# Nanobody substitutions against a Pseudomonas MoaD family protein

The target, a MoaD family protein from Pseudomonas, presents a strand edge beside a helix, with nonpolar side chains between them and charged residues around the rim. A binder has to satisfy exposed backbone groups, cover the greasy surface and accommodate those charges all at once. Every structure and effect on binding described here is a computational prediction, with nothing measured.

Target sequence: MNIKLSGNLARFMGYAREMSIDVEPQDTVKSVILKIISLHPDLRAVVLDGQGQVKKSFLVSLNGEKLSVDSLDVNVNNHDELDVFTAIAGG

Starting nanobody: QWQLVESGGGLVQAGGSLRLSCTASGFTVSRSNEGWYRQTAGNEREWVAFIKSSGFTGYADSVEGRFTISRDNAKNTVYLQMNSLKPEDTAVYYCAASILDRERGVISIYWGQGTPVTVSS

Predicted structure:
Amino acid sequence: MNIKLSGNLARFMGYAREMSIDVEPQDTVKSVILKIISLHPDLRAVVLDGQGQVKKSFLVSLNGEKLSVDSLDVNVNNHDELDVFTAIAGG
Amino acid sequence: QWQLVESGGGLVQAGGSLRLSCTASGFTVSRSNEGWYRQTAGNEREWVAFIKSSGFTGYADSVEGRFTISRDNAKNTVYLQMNSLKPEDTAVYYCAASILDRERGVISIYWGQGTPVTVSS
């Protein structure tokens, strides 16, 4: 599975713009994001709110289809592409 | 090809200890972030511990004070020392690495195949 990140997130990832991860059959968009954060803990406060949910300021799309951040329990497979972008925060 | 191989799992009595090993090939563990995860049947993988390339570590609340993650750069291996084991620690344990391919600008996350740990009461 490929994950494309906005430039603002890339600063926490050694300026990589894309990630690749192998997923399990039970993985969802949410579980993949949490796995990434577990290996890159500096992302937690940037990506997650105080309830452990993806902040509403993020734009998430799966295979080009926009997802609500409240609806990330969508199953994924290894050929999917996920985009995670900030709304431009103006810095 | 980048690979991770776990070892050291087995059967142990409650209160006992095990040391898991995760040996990397194709990349250097000193320059990547590594973590340990565990999974029971029908559930998602639970994060257990991480070690950053910088050497900073962190632990899930359920294991803090009992488990220690460490790295041996000479053996290209990451360890999970598990002490004071409880039956609820029974799971398949996986290691993972987050590796930056600077030429491609891509971070790749790799998993090992897992090593089963059973803690009997």
């Amino acid at each position: 599975m490929n994950i494309k990140l906005s430039g603002n997130l890339a600063r926490f990832m050694g300026y990589a713009r894309e990630m690749s991860i192998d997923v399990e059959p039970q993985d969802t968009v949410k579980s993949v994001i949490l796995k990434i954060i577990s290996l890159h803990p500096d992302l937690r406060a940037v990506v997650l709110d105080g309830q452990g949910q993806v902040k509403k300021s993020f734009l998430v799309s799966l295979n080009g289809e926009k997802l609500s951040v409240d609806s990330l329990d969508v199953n994924v497979n290894n050929h999917d592409e996920l985009d995670v972008f900030t709304a431009i925060a103006g810095g | 090809q980048w690979q991770l191989v776990e070892s050291g799992g087995g059967l142990v009595q409650a209160g006992g200890s095990l040391r898991l090993s995760c040996t990397a090939s194709g990349f250097t563990v000193s320059r990547s972030n590594e973590g340990w995860y565990r999974q029971t049947a029908g559930n998602e993988r639970e994060w257990v511990a991480f070690i950053k390339s910088s050497g900073f570590t962190g632990y899930a609340d359920s294991v803090e004070g009992r488990f220690t993650i460490s790295r041996d750069n000479a053996k290209n291996t990451v360890y999970l020392q598990m002490n004071s084991l409880k039956p609820e620690d029974t799971a398949v344990y996986y290691c993972a690495a987050s590796i930056l391919d600077r030429e491609r600008g891509v971070i790749s996350i790799y998993w090992g195949q897992g090593t089963p740990v059973t803690v009997s009461s």

Numbering runs sequentially along each chain, with no antibody scheme, and residues belong to the binder unless marked as the target's. In the starting model, which is the first baseline, CDR3 pairs with the target strand at E18 and S20. CDR1, CDR2 and the framework meet the target's helical stretch from K35 to D42.

## 1. S98A+I107V

As far as binding the target goes, S98A+I107V is predicted to be strongly detrimental. In the baseline CDR3, S98 lies against target L39 and H40 and hydrogen-bonds to the latter, while I107 covers target M13, A16 and M19. The mutant loses a hydroxyl and a methyl group and cannot be placed reliably. This pair alone does not show which loss matters.

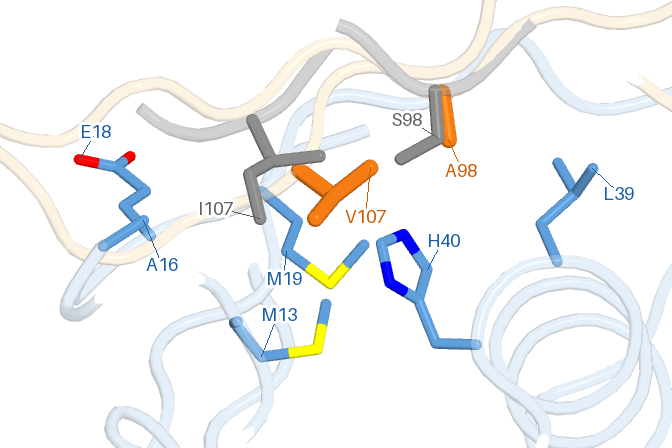
S98A+I107V laid onto the baseline pose, with old side chains gray, new ones orange, and target M13, A16, E18, M19, L39 and H40 blue. Each close-up shows one of several predicted models, with close polar atoms joined by dashes; the text follows the consensus of the predictions, so the two can differ.

## 2. F50R

With F50R, the predicted association with the target deteriorates sharply. F50 in CDR2 rests on target P41, a favorable kind of contact between an aromatic ring and proline. The mutant has no dependable pose, and a flexible, charged arginine is presumably a poor replacement for that flat nonpolar face.

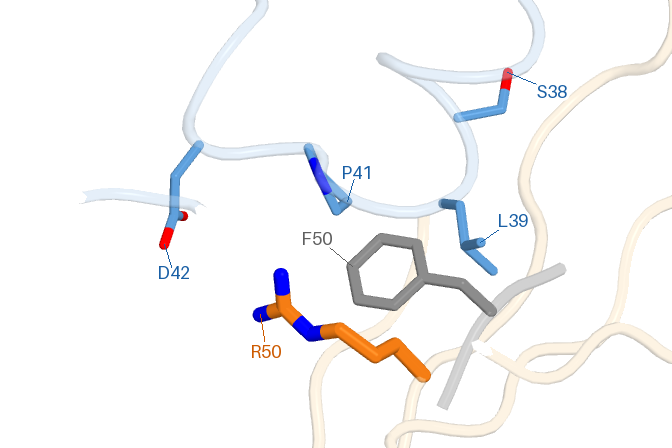
F50R with target S38, L39, P41 and D42.

## 3. A97Y+S108I

The A97Y+S108I mutant is predicted to bind far less strongly. Both CDR3 residues only graze the target, A97 at target L39 and S108 at target S20. Added bulk could disturb the loop, but with no trustworthy model of the complex and two simultaneous changes, the cause stays open.

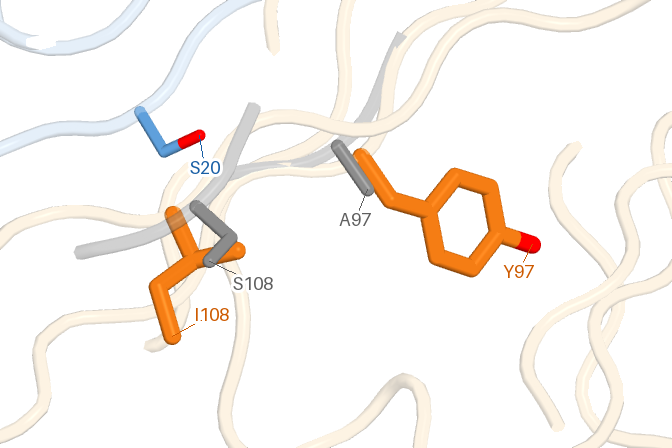
A97Y+S108I laid onto the baseline pose, with target S20.

## 4. N33Y

For predicted binding, N33Y is highly detrimental. N33 in CDR1 hydrogen-bonds to the backbone of target L39. Tyrosine carries its polar group much farther out and probably cannot make the same bond, although the mutant's placement is too uncertain to confirm this.

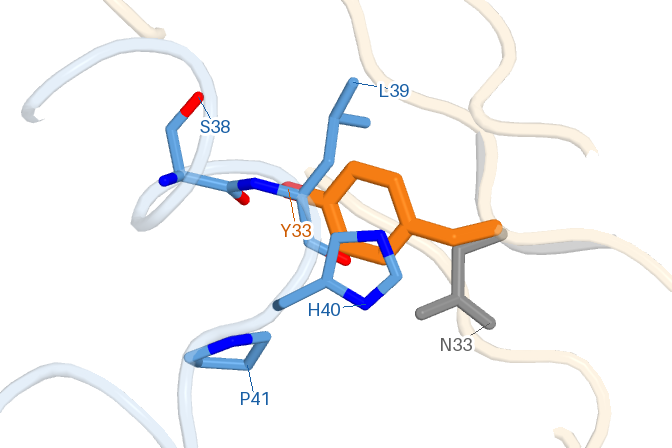
N33Y laid onto the baseline pose, with target S38, L39, H40 and P41.

## 5. A96Y

With A96Y, the modelled association deteriorates severely, and no clear binding mode remains. A96, at the base of CDR3, makes only marginal contact with target L39. Little contact need not mean spare room, and a tyrosine ring may crowd either the helix or the binder itself.

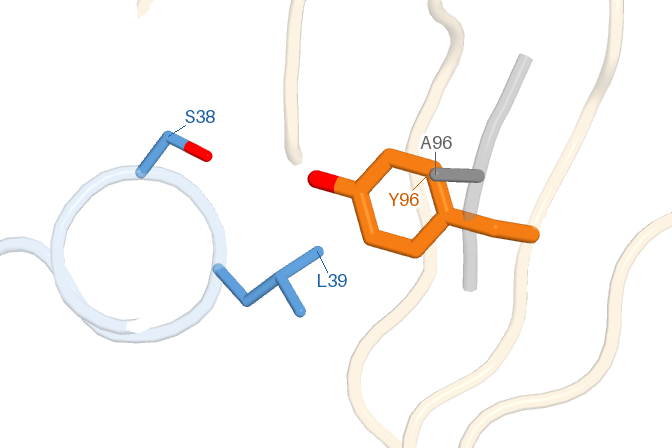
A96Y with target S38 and L39.

## 6. I109V

The I109V mutant is expected to bind less strongly. I109 in CDR3 nestles among target M19, I21, I36 and L39, bridging strand and helix, while its backbone bonds to that of target S20. Valine keeps the branching but is one carbon smaller. Its contacts are unresolved, but it plausibly underfills this hydrophobic site.

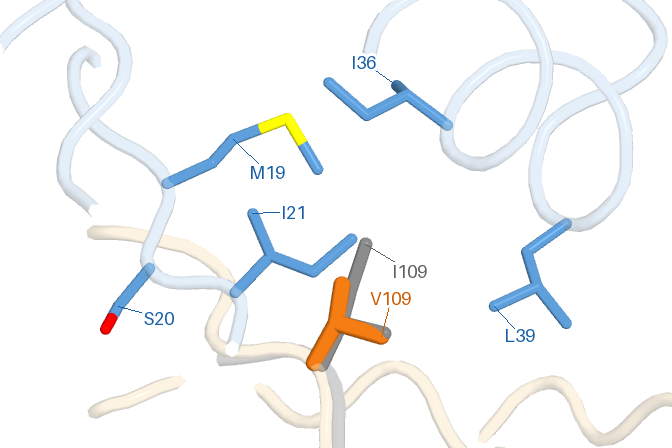
I109V laid onto the baseline pose, with target M19, S20, I21, I36 and L39.

## 7. I107L

As far as computed binding goes, I107L is detrimental. Besides covering target M13, A16 and M19, I107 pairs its backbone with target E18 and S20. Leucine is equally large and nonpolar, yet yields no reliable pose. Shape may be the issue, since leucine lacks the branch at the beta carbon that favors an extended strand.

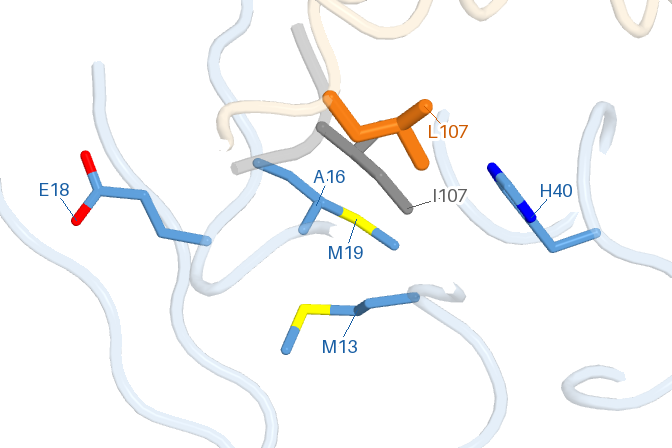
I107L with target M13, A16, E18, M19 and H40.

## 8. E34I

With E34I, the predicted association seems to hold. Glutamate and isoleucine alike only brush target L39 from this CDR1 position, which may explain why removing a charge matters so little. The substitution is not carried forward.

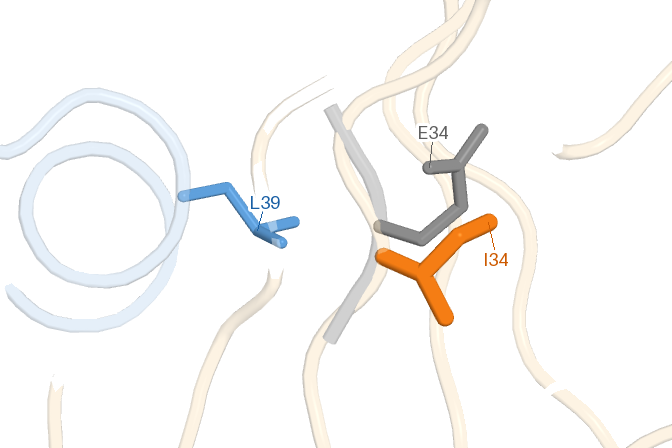
E34I with target L39.

## 9. G35S

The G35S mutant is predicted to bind much less strongly. G35 in CDR1 also has minimal contact with target L39, but serine here leaves the complex poorly defined. The contacts do not explain the loss; tight space or a backbone that needs glycine are possibilities.

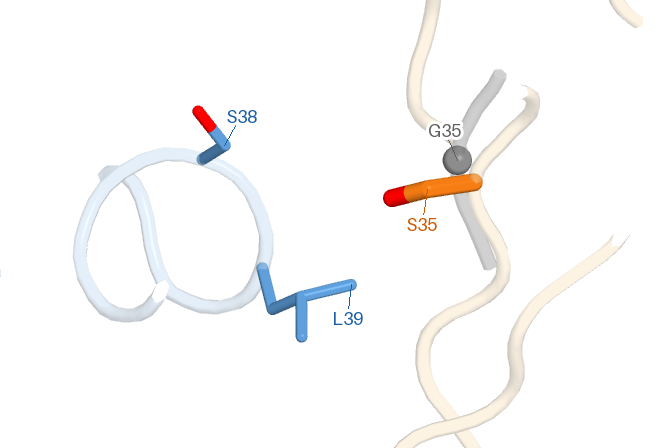
G35S with target S38 and L39.

## 10. K52F+I107T

For modelled binding, K52F+I107T is very detrimental, with no convincing placement on the target. Phenylalanine cannot keep the salt bridge from K52 in CDR2 to target D42. Threonine brings a hydroxyl to where I107 meets the nonpolar target residues M13, A16 and M19. Either change, or both, could be responsible.

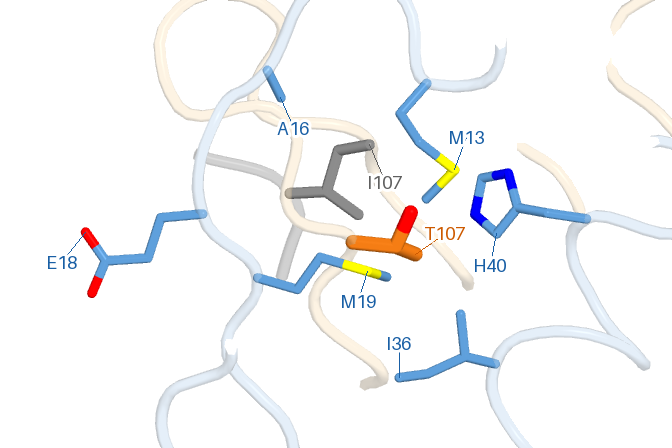
I107T laid onto the baseline pose, with target M13, A16, E18, M19, I36 and H40.

## 11. I109H

With I109H, the computed association deteriorates greatly and the pose becomes uncertain. A flat, polar imidazole probably suits target M19, I21, I36 and L39 poorly. Together with the milder loss for valine, this suggests that the site needs both aliphatic character and sufficient volume.

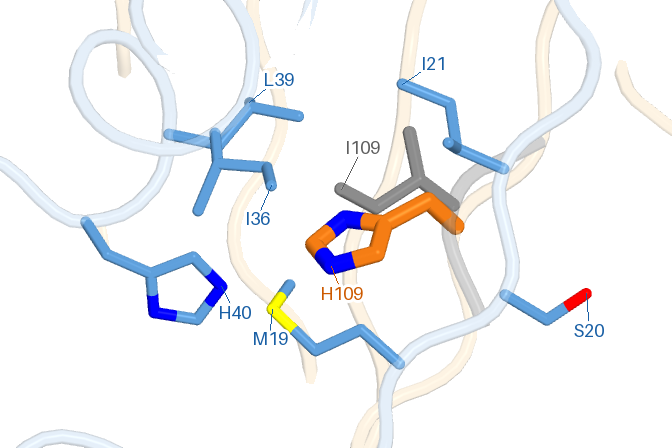
I109H laid onto the baseline pose, with target M19, S20, I21, I36, L39 and H40.

## 12. I107V

The I107V mutant is expected to bind about as strongly as the baseline. Valine gives up target A16 but still contacts target M13 and M19 and keeps the backbone bonds to target E18 and S20. This fits a preference for nonpolar, beta-branched residues. It also points to S98A as the likely problem in mutant 1, although that substitution is not tested alone. The baseline keeps I107.

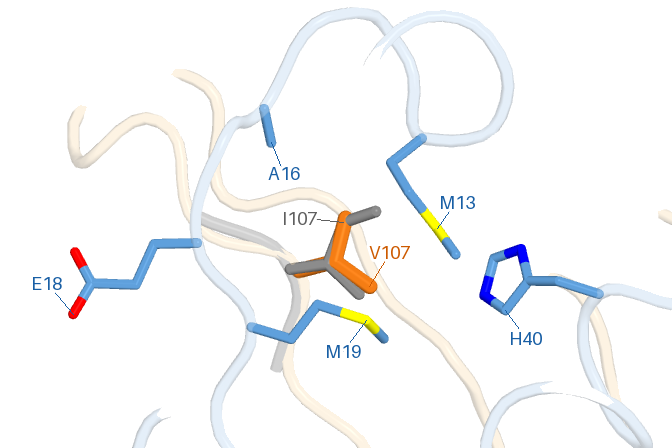
I107V with target M13, A16, E18, M19 and H40.

## 13. S98R

As far as predicted binding goes, S98R is severely detrimental. Serine fits against target L39 and H40 and hydrogen-bonds to the histidine, whereas the arginine mutant finds no settled pose. Arginine is probably too long, and alanine lacks the hydroxyl, so the position appears to need a small polar group.

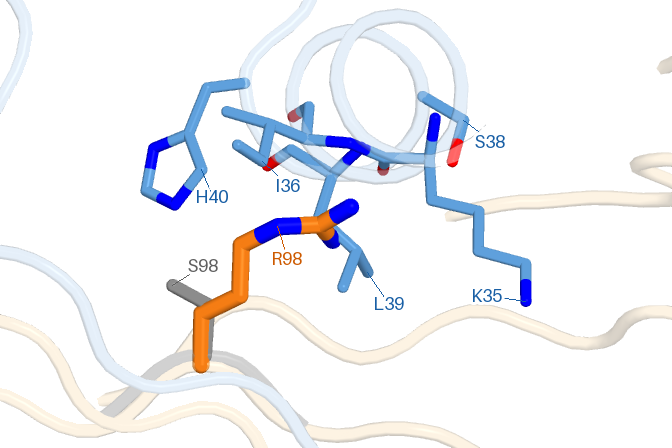
S98R laid onto the baseline pose, with target K35, I36, S38, L39 and H40.

## 14. G105R

With G105R, the modelled association seems to improve. G105 in CDR3 offers only a backbone hydrogen bond to target R17. Arginine keeps it, lies against that same residue and adds a hydrogen bond to the backbone of target Y15. These contacts apparently outweigh any cost of bringing two arginines together. Elsewhere, framework R45 is no longer close to the like charge of target K35. This mutant becomes the baseline.

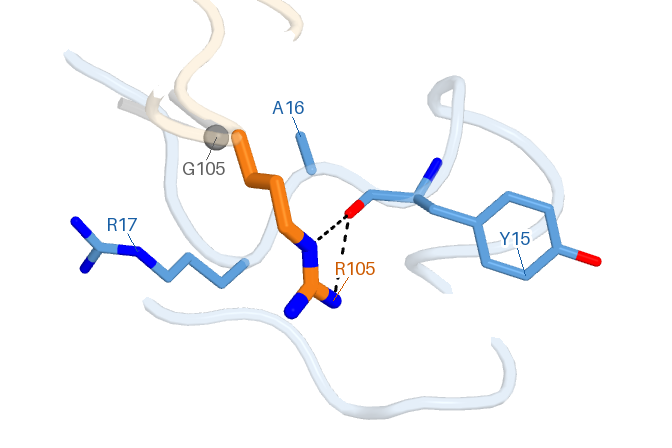
G105R with target Y15, A16 and R17.

## 15. F56E

The F56E mutant is predicted to bind more strongly. F56 in CDR2 has no persistent target contact, and glutamate gains only proximity to target D42, a like charge that would ordinarily repel it. The contacts do not account for the improvement. F56E joins G105R in the baseline.

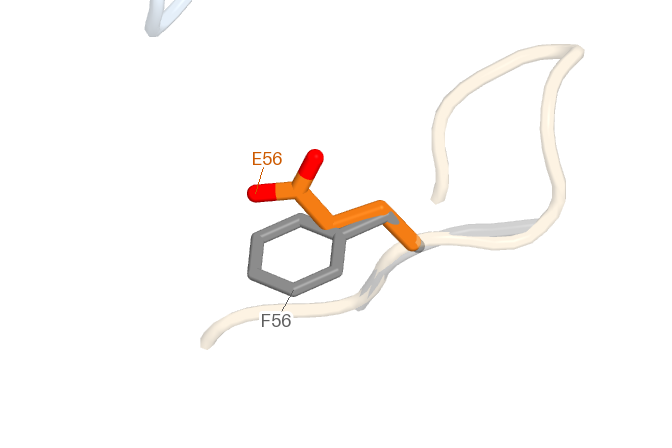
F56E, with no target residue near enough to be drawn.

## 16. L100H+S108T

For computed binding, L100H+S108T is beneficial. In CDR3, L100 merely skims target M13, G14 and A16, whereas histidine settles against the last two. T108, like serine, hardly meets target S20, though its branching may favor the strand conformation. Meanwhile, framework Y37 loses its hydrogen bond to target S38, and S98 its packing against target L39. Closer contact with the target loop is a plausible explanation, but neither substitution is isolated. Both enter the baseline.

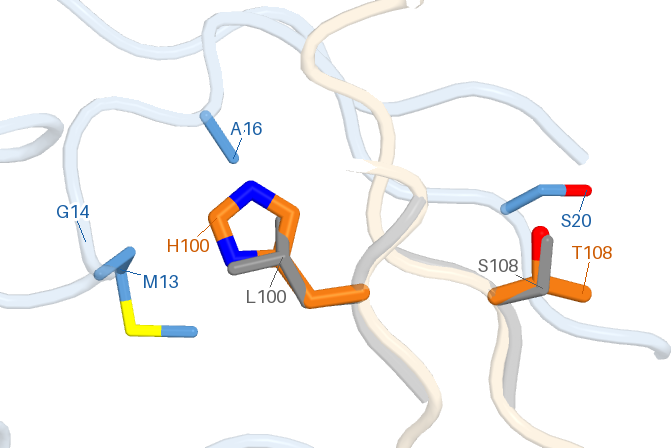
L100H+S108T with target M13, G14, A16 and S20.

## 17. R105G

With R105G, the predicted association seems to deteriorate. The backbone bond to target R17 survives, but the packing against it and the hydrogen bond to target Y15 disappear. The arginine side chain thus appears to contribute in this background too, and R105 stays.

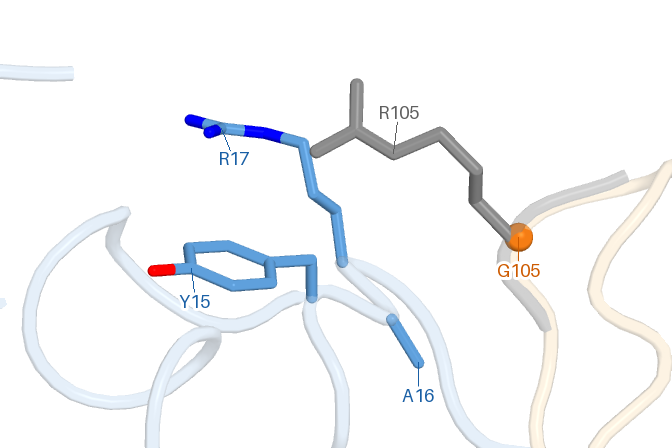
R105G with target Y15, A16 and R17.

## The resulting design

The best design carries F56E+L100H+G105R+S108T. It is predicted to bind far better than the start, and its interface is modelled with confidence.

Final sequence: QWQLVESGGGLVQAGGSLRLSCTASGFTVSRSNEGWYRQTAGNEREWVAFIKSSGETGYADSVEGRFTISRDNAKNTVYLQMNSLKPEDTAVYYCAASIHDRERRVITIYWGQGTPVTVSS

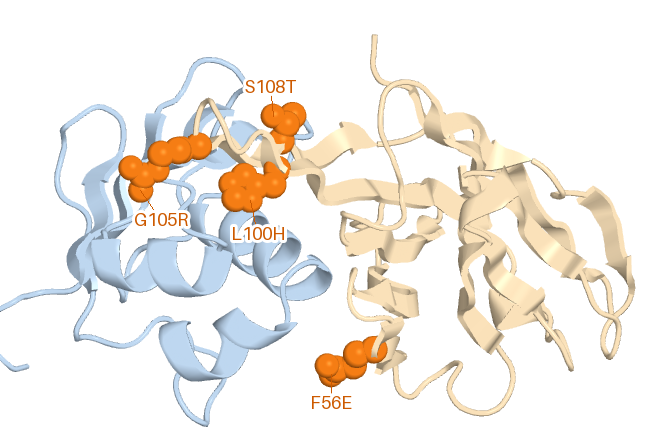
The whole final complex, with the target pale blue, the binder pale orange and the side chains that differ from the start as orange spheres.

## What this target wants from a binder

The predictions favor a CDR3 whose backbone pairs with target R17, E18 and S20 and whose side chains cover the adjoining hydrophobic surface. Of the residues tried, isoleucine does best at 109, and isoleucine or valine at 107. Along the target loop, arginine is favored at 105, as is histidine at 100 when accompanied by threonine at 108.

On the helical side, the models favor compact hydrogen-bonding residues, N33 for the backbone of target L39 and S98 for target H40, with aromatic F50 against target P41. K52 retains its salt bridge to target D42, though its separate value is untested. Glutamate is preferred to phenylalanine at 56 for reasons that remain unclear.

The predictions argue against leucine at 107, a smaller or polar residue at 109, arginine at 50, and added bulk at 33, 35, 96 or 98, all of which lie near target L39.